The target was the starvation-inducible DNA-binding protein from Actinomycetes, a member of the ferritin-like Dps family. The site comprised a stretch of helical surface and an adjoining loop, with charged side chains lying among leucines and small residues.

Target sequence: MTTSTSTSTPTPTPVHTSAPTIEGTLPEASRRTVGDALQGALVDLIDLSLLAKQAHWTVVGPRFRSVHLQLDEMVDTARTYADTVAERASAIGVAPDGRATTVGKLTQLPQPPSGWLADGDVVALLVEALGGVILRMRERIDATDAPDPVSQDLLIALTAELEKQRWMFQAENH

Starting minibinder, 65 residues: GFEDPEEILAAFKKAPPEEYGKYYFAFERLMLEKGAEIDDDDEEEEAEFERTKEEMRELLREALQ

Structure prediction before any mutation:
């Protein structure tokens, strides 16, 4: 039902500055479903970048160089796709929320201990974190299939890269 | 859907590992629904969400071994 006619709202109160509402191309129920999936992905990707960067700084051990470099590749991947999913949310009229307090409240990733981290423990931590993120991404892929195949396509591409990264970390502890 | 994290955790504990993803997703949706109300002074609700996160993560870690 309802096409949005609220874009021509009467002016009950003068405002000096306000950001316009971005109108999406999807029905309201679809926009909510897809927006929730994109927001969840954004939280996962932001915290994944923070986890990987923290470990990048503190990892020690015989596999230091390979793990140190792989962690920064993870950061680059996570940050690239965080931008992709955030901008997709904006494009469909959902304001993405990547603020540190939001990520801290919503994240389901494990958190690294403070201090120096042995390379084997870093690898195990990343494999665990990626496993959880990938499981949630595959649910988001399913959830976005009917309402927005365009967003689904982005999540599919992202998930393939995360699975590749998980394999690469897992191989470090073989 | 699920109305609280304890319902999700109870179902998660009974589920085979190949179904874990749907409970992680359900938990995420519940957190998103409650997110606007997180700043209420309901410390017990926040602790319940954090406990559920920790238990689900532990069960996943065991299943990945």
């Amino acid at each position: 039902m309802t096409t949005s006619t609220s874009t021509s709202t009467p002016t009950p109160t003068p405002v000096h500055t306000s950001a316009p509402t971005i109108e999406g191309t999807l029905p309201e129920a679809s926009r909510r479903t897809v927006g929730d999936a994109l927001q969840g992905a954004l939280v996962d990707l932001i915290d994944l970048s923070l986890l990987a960067k923290q470990a990048h700084w503190t990892v020690v051990g015989p596999r230091f160089r390979s793990v140190h470099l792989q962690l920064d590749e993870m950061v680059d991947t996570a940050r690239t796709y965080a931008d992709t999913v955030a901008e997709r949310a904006s494009a469909i009229g959902v304001a993405p929320d990547g603020r540190a307090t939001t990520v801290g409240k919503l994240t389901q990733l494990p958190q690294p201990p403070s201090g120096w981290l042995a390379d084997g423990d870093v690898v195990a931590l990343l494999v665990e974190a990626l496993g959880g993120v990938i499981l949630r991404m595959r649910e988001r892929i399913d959830a976005t299939d009917a309402p927005d195949p365009v967003s689904q396509d982005l999540l599919i591409a992202l998930t393939a890269e995360l699975e590749k990264q998980r394999w690469m970390f897992q191989a470090e502890n073989h | 859907g699920f109305e609280d994290p304890e319902e999700i955790l109870a179902a998660f504990k009974k589920a085979p590992p190949e179904e874990y993803g749907k409970y992680y997703f359900a938990f995420e949706r519940l957190m998103l629904e409650k997110g606007a109300e997180i700043d209420d002074d309901d410390e017990e609700e926040e602790a319940e969400f954090e406990r559920t996160k920790e238990e689900m993560r532990e069960l996943l870690r065991e299943a990945l071994q």

In the starting design, the binder's second helix lay against the target from D36 to G40 and from L135 to A143, and its second and third helices both met the target's K105 to P110 segment. All structures and effects on binding described here were computed predictions, plausible at best, and none was measured. Each mutant was made from the best design so far and compared with it, and edited positions always refer to the binder.

The first mutant, K to F at position 22, was predicted to destabilize the complex and was set aside. K22, in the second helix, had made a backbone hydrogen bond to target E139, whereas the mutant could not be placed reliably on the target. Phenylalanine has the same backbone groups, so the loss of a positive charge near E139 may have mattered more.

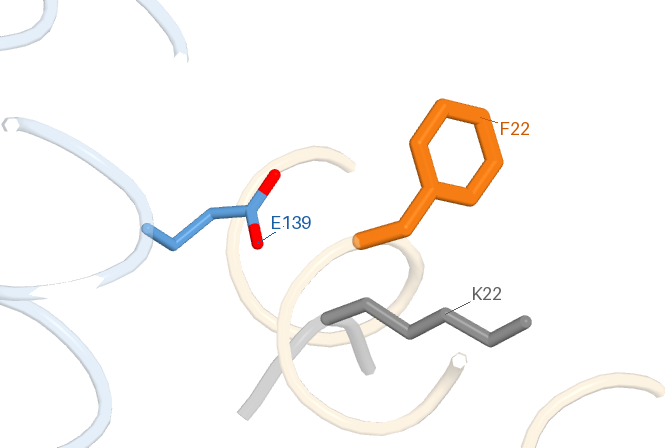
K to F at position 22 beside target E139, with the old side chain in gray, the new one in orange and target residues in blue. The close-ups each come from a single predicted structure, whose polar contacts are dashed; the discussion ignores those that don't recur across predictions.

Combining K to W at position 22 with F to L at position 25 was also predicted to destabilize the complex. F25 had rested its ring against target E139, R140 and A143, a patch that leucine would probably cover less fully. The binding mode became uncertain, and the effect could not be divided between the edits. Neither was kept.

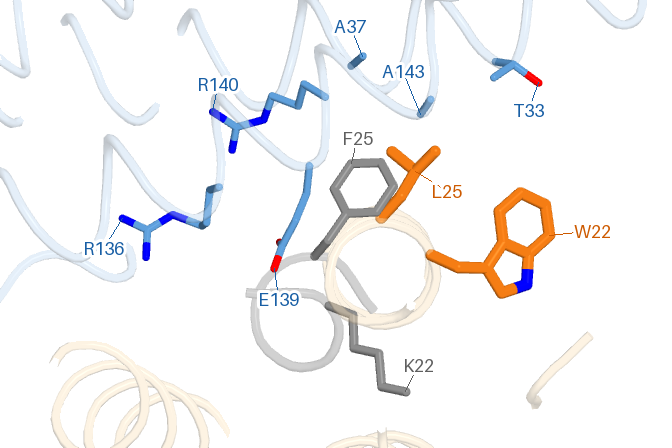
K to W at position 22 and F to L at position 25, with target R136, E139, R140 and A143.

F to Y at position 25, together with L to T at position 60, was predicted to stabilize the complex greatly. Y25 covered the same target residues as F25, and its hydroxyl may have suited the charged ends of E139 and R140. In the third helix, T60 gave up the leucine's contact with target L135, while binder R29 came to rest on target D36. Neither edit could be credited alone, and both were carried forward in the new best design so far.

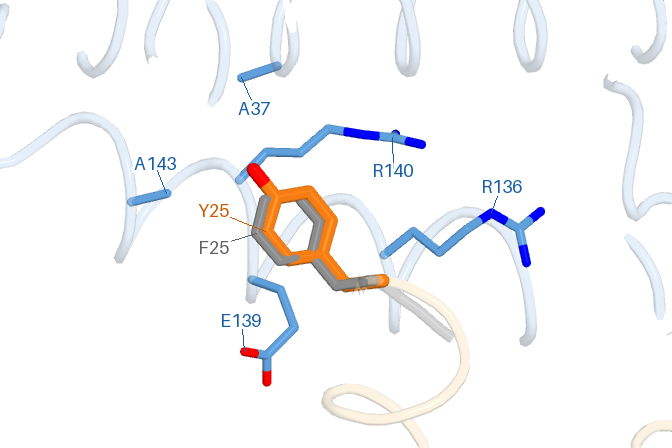
F to Y at position 25, with target A37, R136, E139, R140 and A143.

With G to Y at position 35, the prediction was a destabilized complex. The glycine had made no lasting contact, whereas the tyrosine hydrogen-bonded to target T102 and lay against T102, K105 and L106. The binder shifted, however. Its E46 and F49 reached target K105, but Y24 lost its hydrogen bond to Q108, Y25 left R140 and M31 left L106. Binder R29 also approached the like charge of target R32. These costs apparently outweighed the gains, and the edit was dropped.

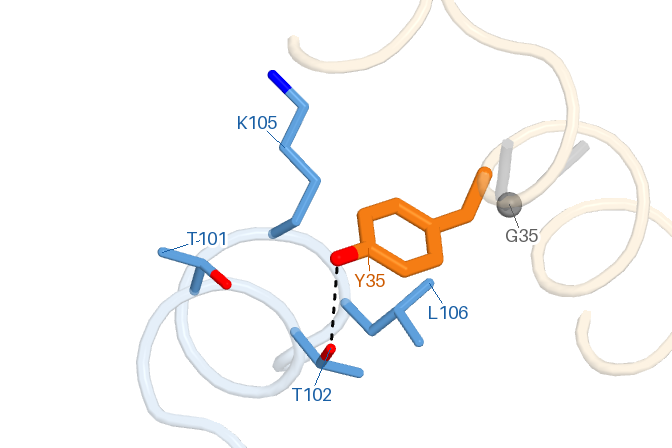
G to Y at position 35, with target T101, T102, K105 and L106.

E to T at position 28 was predicted to destabilize the complex severely. From the second helix, E28 had lain over target G40 and formed a salt bridge with R140, despite the nearby negative charge of D44. The short, neutral threonine could not form that bridge, which may explain why no dependable binding mode emerged.

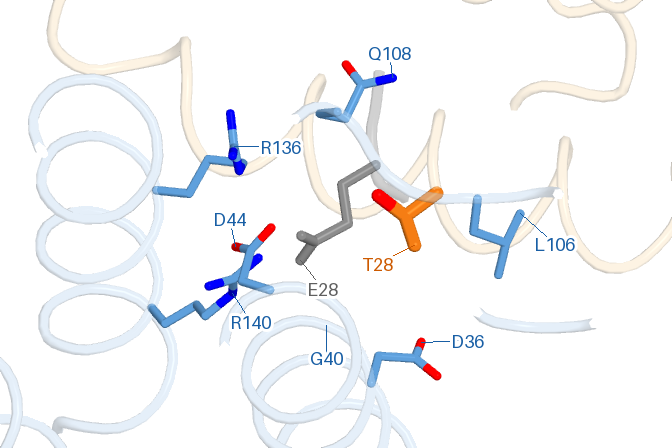
E to T at position 28, with target residues including G40, D44 and R140.

A large predicted destabilization likewise followed E to S at position 28, again with the binder's placement unresolved. Serine lacks threonine's branch, so branching alone was an unlikely cause of the previous result. Pairing with target R140 seemed to be worth more than relief from repulsion by D44, and E28 was retained.

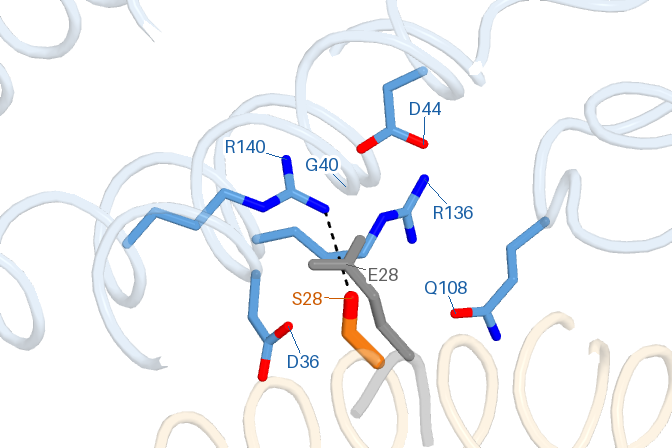
E to S at position 28, with target residues including G40, D44 and R140.

The mutant carrying R to K at position 29 and I to A at position 38 was predicted to stabilize the complex. R29 had formed a salt bridge with target D36, and I38, in a binder loop, had only grazed target K105. Neither replacement held a lasting contact, although the backbone hydrogen bond from binder K22 to target E139 reappeared. The contacts did little to explain the gain. This mutant became the best design so far, with both edits carried forward.

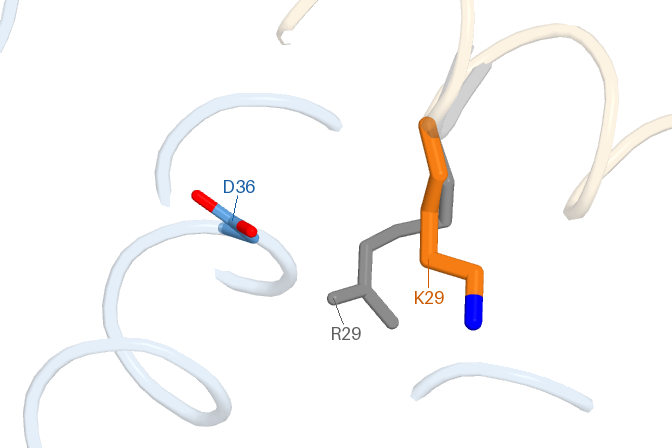
R to K at position 29, with target D36.

K to L at position 22 was predicted to destabilize the complex strongly and was discarded. The leucine lay against target E139 but did not keep the backbone hydrogen bond. A hydrocarbon side chain probably made a poorer neighbor for that carboxylate than lysine had.

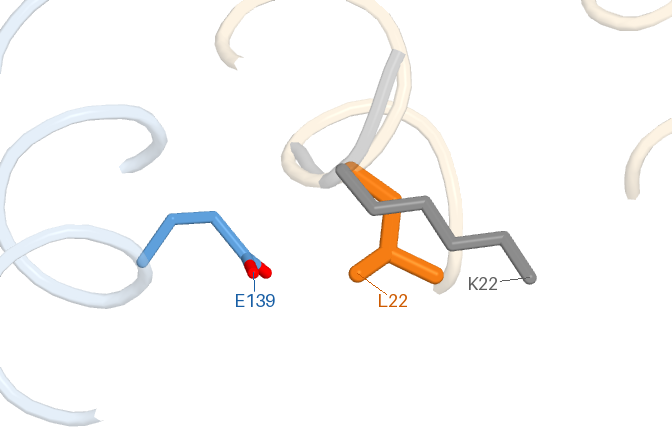
K to L at position 22, with target E139.

Pairing K to H at position 22 with K to N at position 53 led to a large predicted destabilization of the complex. K53 had reached from the third helix to hydrogen-bond with the backbone of target K105 and T107, a distance that asparagine was probably too short to span. Histidine would also be mostly uncharged beside target E139. The mutant had no well-defined position on the target, and either edit could have been responsible.

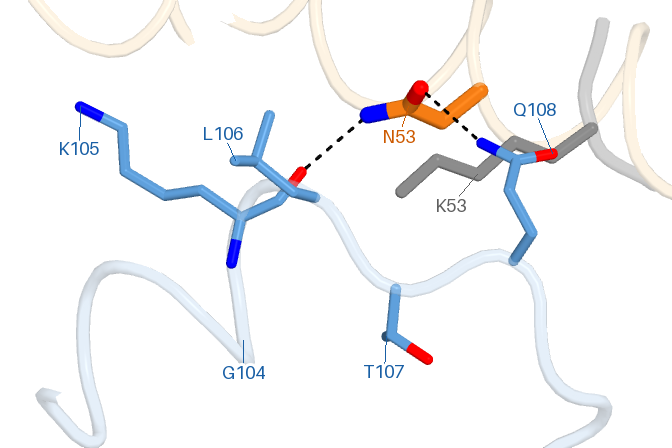
K to N at position 53, with the target segment from G104 to Q108.

Y to I at position 24 with M to Y at position 31 was predicted to destabilize the complex sharply. Y24 had made a backbone hydrogen bond to target Q108 and covered L135 and R136, while M31 had fitted against L106 and Q108. The edits removed a broad ring from one spot and put a rigid one in place of a flexible chain at the other. Either change may have spoiled the fit, but the modelled arrangement was too uncertain to tell.

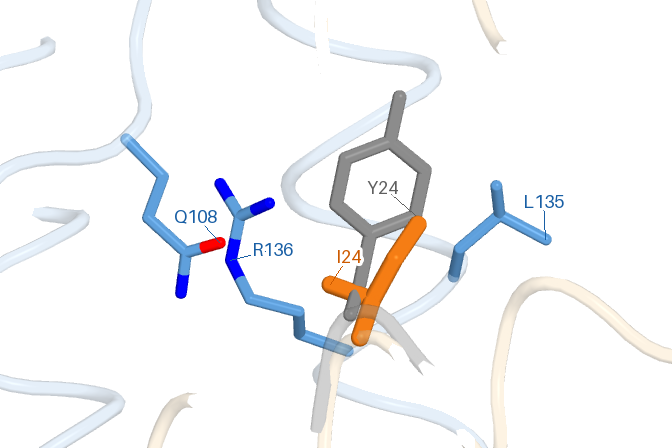
Y to I at position 24, with target Q108, L135 and R136.

For K to M at position 22, the complex was predicted to be greatly destabilized. Methionine kept the backbone hydrogen bond to target E139, and binder L32 gained a contact with target Q39, so the contacts did not account for the result. Because methionine resembles lysine in shape but is neutral, the comparison suggested a role for the positive charge, and K22 stayed.

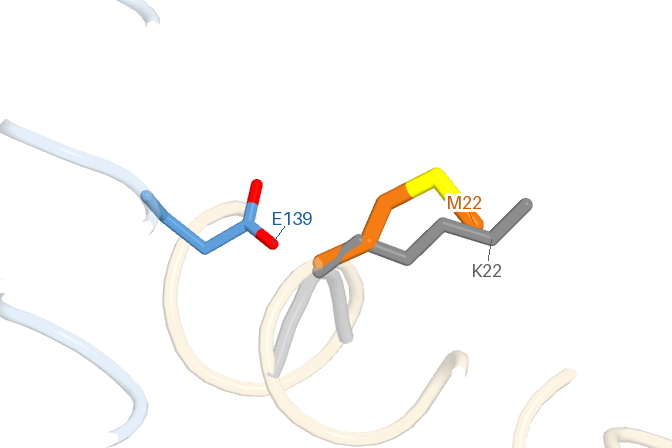
K to M at position 22, with target E139.

K to E at position 22 and R to Q at position 57 together were predicted to destabilize the complex heavily, leaving no trustworthy binding mode. The first put a negative charge near target E139. The second shortened a third-helix side chain that had hydrogen-bonded to the backbone of target Q108 and lain along L109 and P110. Both were plausible causes, and neither was kept.

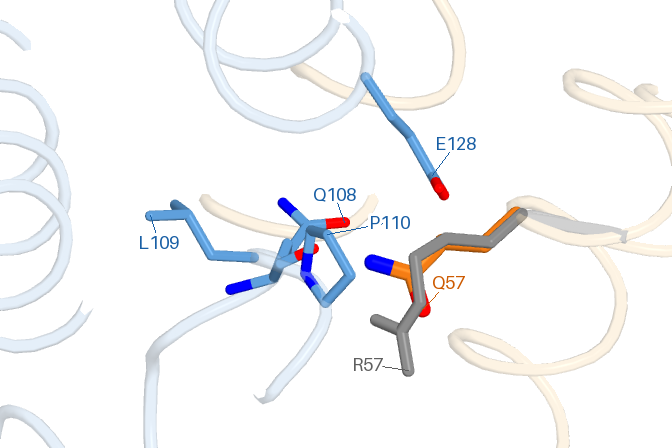
R to Q at position 57, with the mutant overlaid on the earlier design's pose beside target Q108, L109, P110 and E128.

A mutant with G to Y at position 21 and E to H at position 28 was predicted to destabilize the complex strongly. G21, in the second helix, had only brushed target L135 and E139, and there may have been little room for a ring. Histidine could not replace the acid that paired with target R140. The binder's placement was unreliable, and the two effects were not separated.

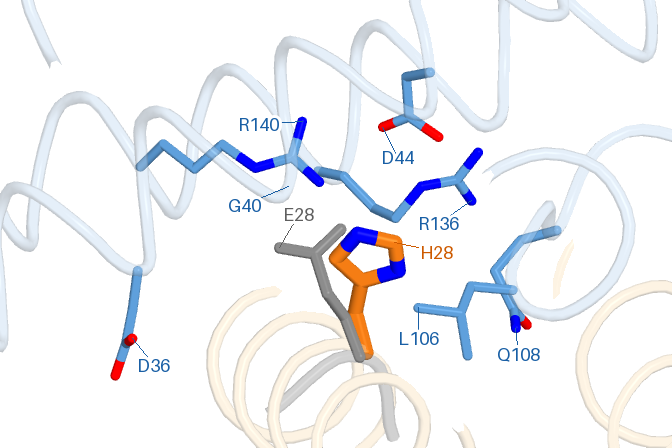
E to H at position 28, with target residues including G40, D44 and R140.

E to D at position 28 with E to D at position 50 produced a large predicted destabilization, although both charges were preserved. No binding mode was well supported. E50, in the third helix, had made only marginal contact with target K105, so the likelier cause was that D28 fell short of target R140. That reading remained tentative because the edits came together.

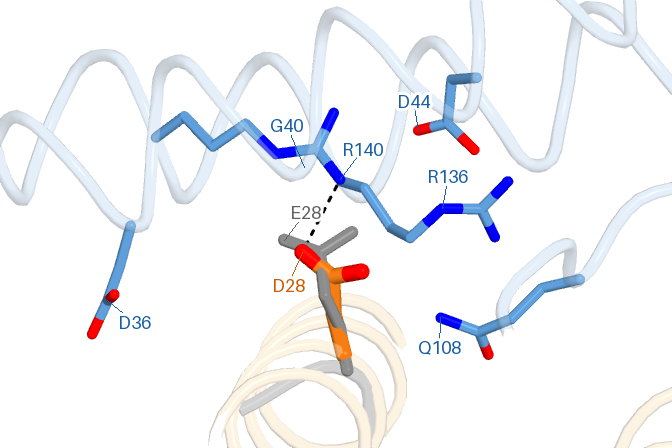
E to D at position 28, with target residues including G40, D44 and R140.

When G to Y at position 21 was combined with K to H at position 53, the complex was predicted to be severely destabilized and its geometry became uncertain. Histidine lacked the reach with which lysine had bonded to the backbone of target K105 and T107. Crowding of the tyrosine against target L135 and E139 was an equally possible explanation.

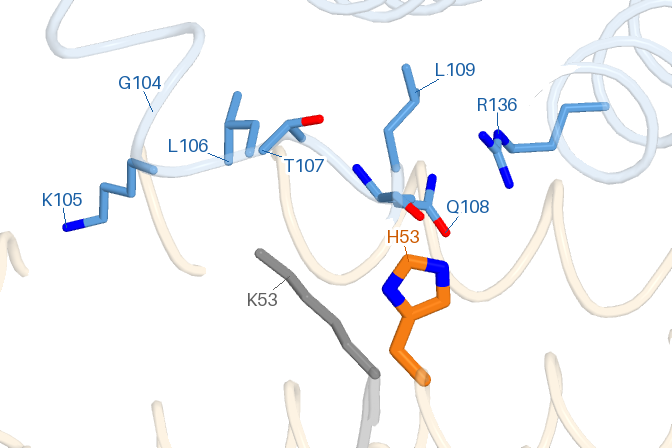
K to H at position 53, with target residues G104 to L109 and R136.

G to I at position 21 with E to Y at position 28 was predicted to destabilize the complex greatly, and the binder again found no convincing placement. The mutant added bulk near target L135 and removed the acid facing target R140. The result agreed with the other replacements of E28 but could not establish a separate need for glycine at position 21, so both residues stayed as they were.

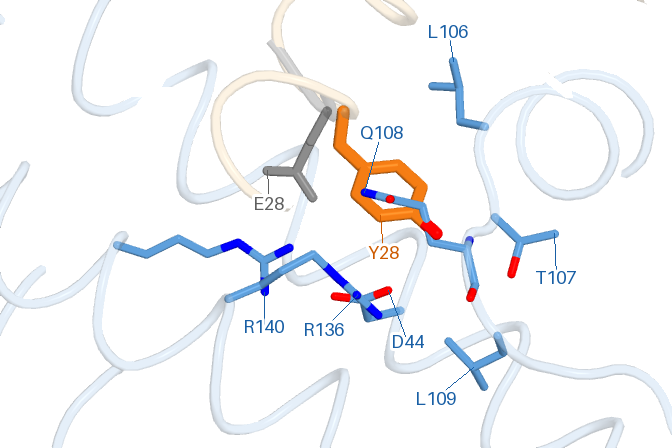
E to Y at position 28, with the mutant overlaid on the earlier design's pose beside target residues including D44, Q108, R136 and R140.

G to Y at position 35, now made in the design carrying K29 and A38, was predicted to leave the stability of the complex essentially unchanged. The tyrosine again hydrogen-bonded to target T102 and lay against T102, K105 and L106, and binder L32 reached target Q39. This time the existing contacts survived, suggesting that the earlier penalty depended on the surrounding binder residues. The extra contacts brought no clear advantage, and the edit was not kept.

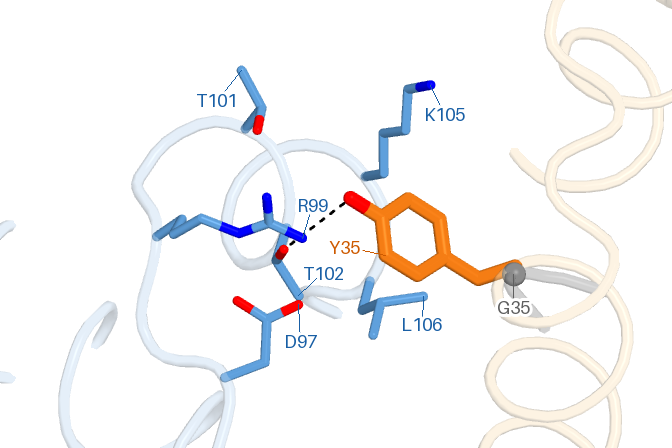
G to Y at position 35, with target residues including T102, K105 and L106.

T to A at position 60 was predicted to stabilize the complex and gave a new best design so far. Neither side chain made lasting contact with the target, and the backbone hydrogen bond from binder K22 to target E139 disappeared, so the contacts offered no explanation. Alanine favors a helix more than threonine does and may have steadied the third helix, which carried K53 and R57.

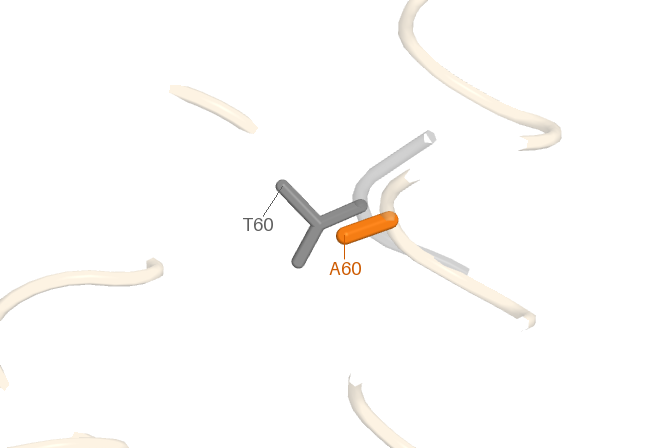
T to A at position 60, with no target residue near enough to be drawn.

K to E at position 14 with K to R at position 29 was predicted neither to stabilize nor to destabilize the complex appreciably. Position 14, in the first helix, stayed out of contact with the target, while R29 restored the salt bridge with target D36. That bridge may have been too exposed to water to add much, although an offsetting effect of E14 could not be excluded. Neither edit was carried forward.

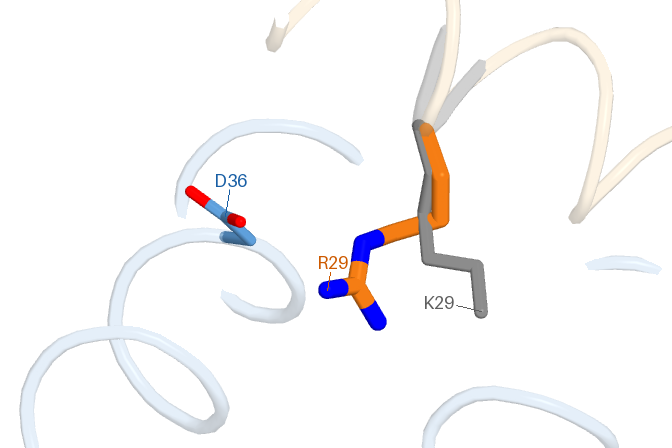
K to R at position 29, with target D36.

The best design overall therefore differed from the start by F to Y at position 25, R to K at position 29, I to A at position 38 and L to A at position 60. It was predicted to form a far more stable complex than the starting design, and its interface was modelled with confidence.

Final sequence: GFEDPEEILAAFKKAPPEEYGKYYYAFEKLMLEKGAEADDDDEEEEAEFERTKEEMRELAREALQ

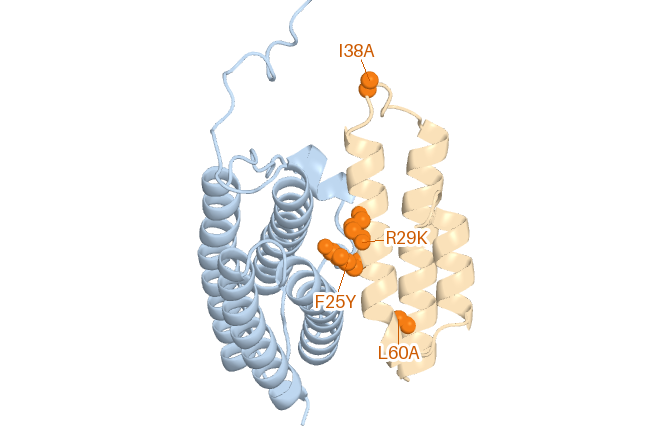
The whole final complex, with the target in pale blue, the binder in pale orange and the side chains that differ from the start as orange spheres.

Against this target, the predictions favored a second helix presenting glutamate at position 28 to target R140 and an aromatic ring at position 25 over E139, R140 and A143, with tyrosine there in the best design. They also favored lysine at position 22, apparently for its charge rather than its backbone hydrogen bond. Binder Y24 covered target L135 and R136, F27 and M31 met Q108, and L32 rested on D36. From the third helix, the long, basic K53 and R57 hydrogen-bonded to the target backbone between K105 and L109, flanked by salt bridges from binder E46 to target K105 and from binder R61 to target E128. Support for Y24, M31, K53 and R57 came only from paired edits, and F27, L32, E46 and R61 were never varied.

The predictions disfavored every replacement tried for K22 and E28 and, less conclusively, added bulk at position 21 or shorter side chains at positions 53 and 57. They preferred alanine to threonine at position 60 and accepted it at position 38. Extra contacts at the edge of the site, from tyrosine at position 35 or arginine at position 29, brought no predicted gain, and the tyrosine was unfavorable when it came with a shift that broke the central contacts.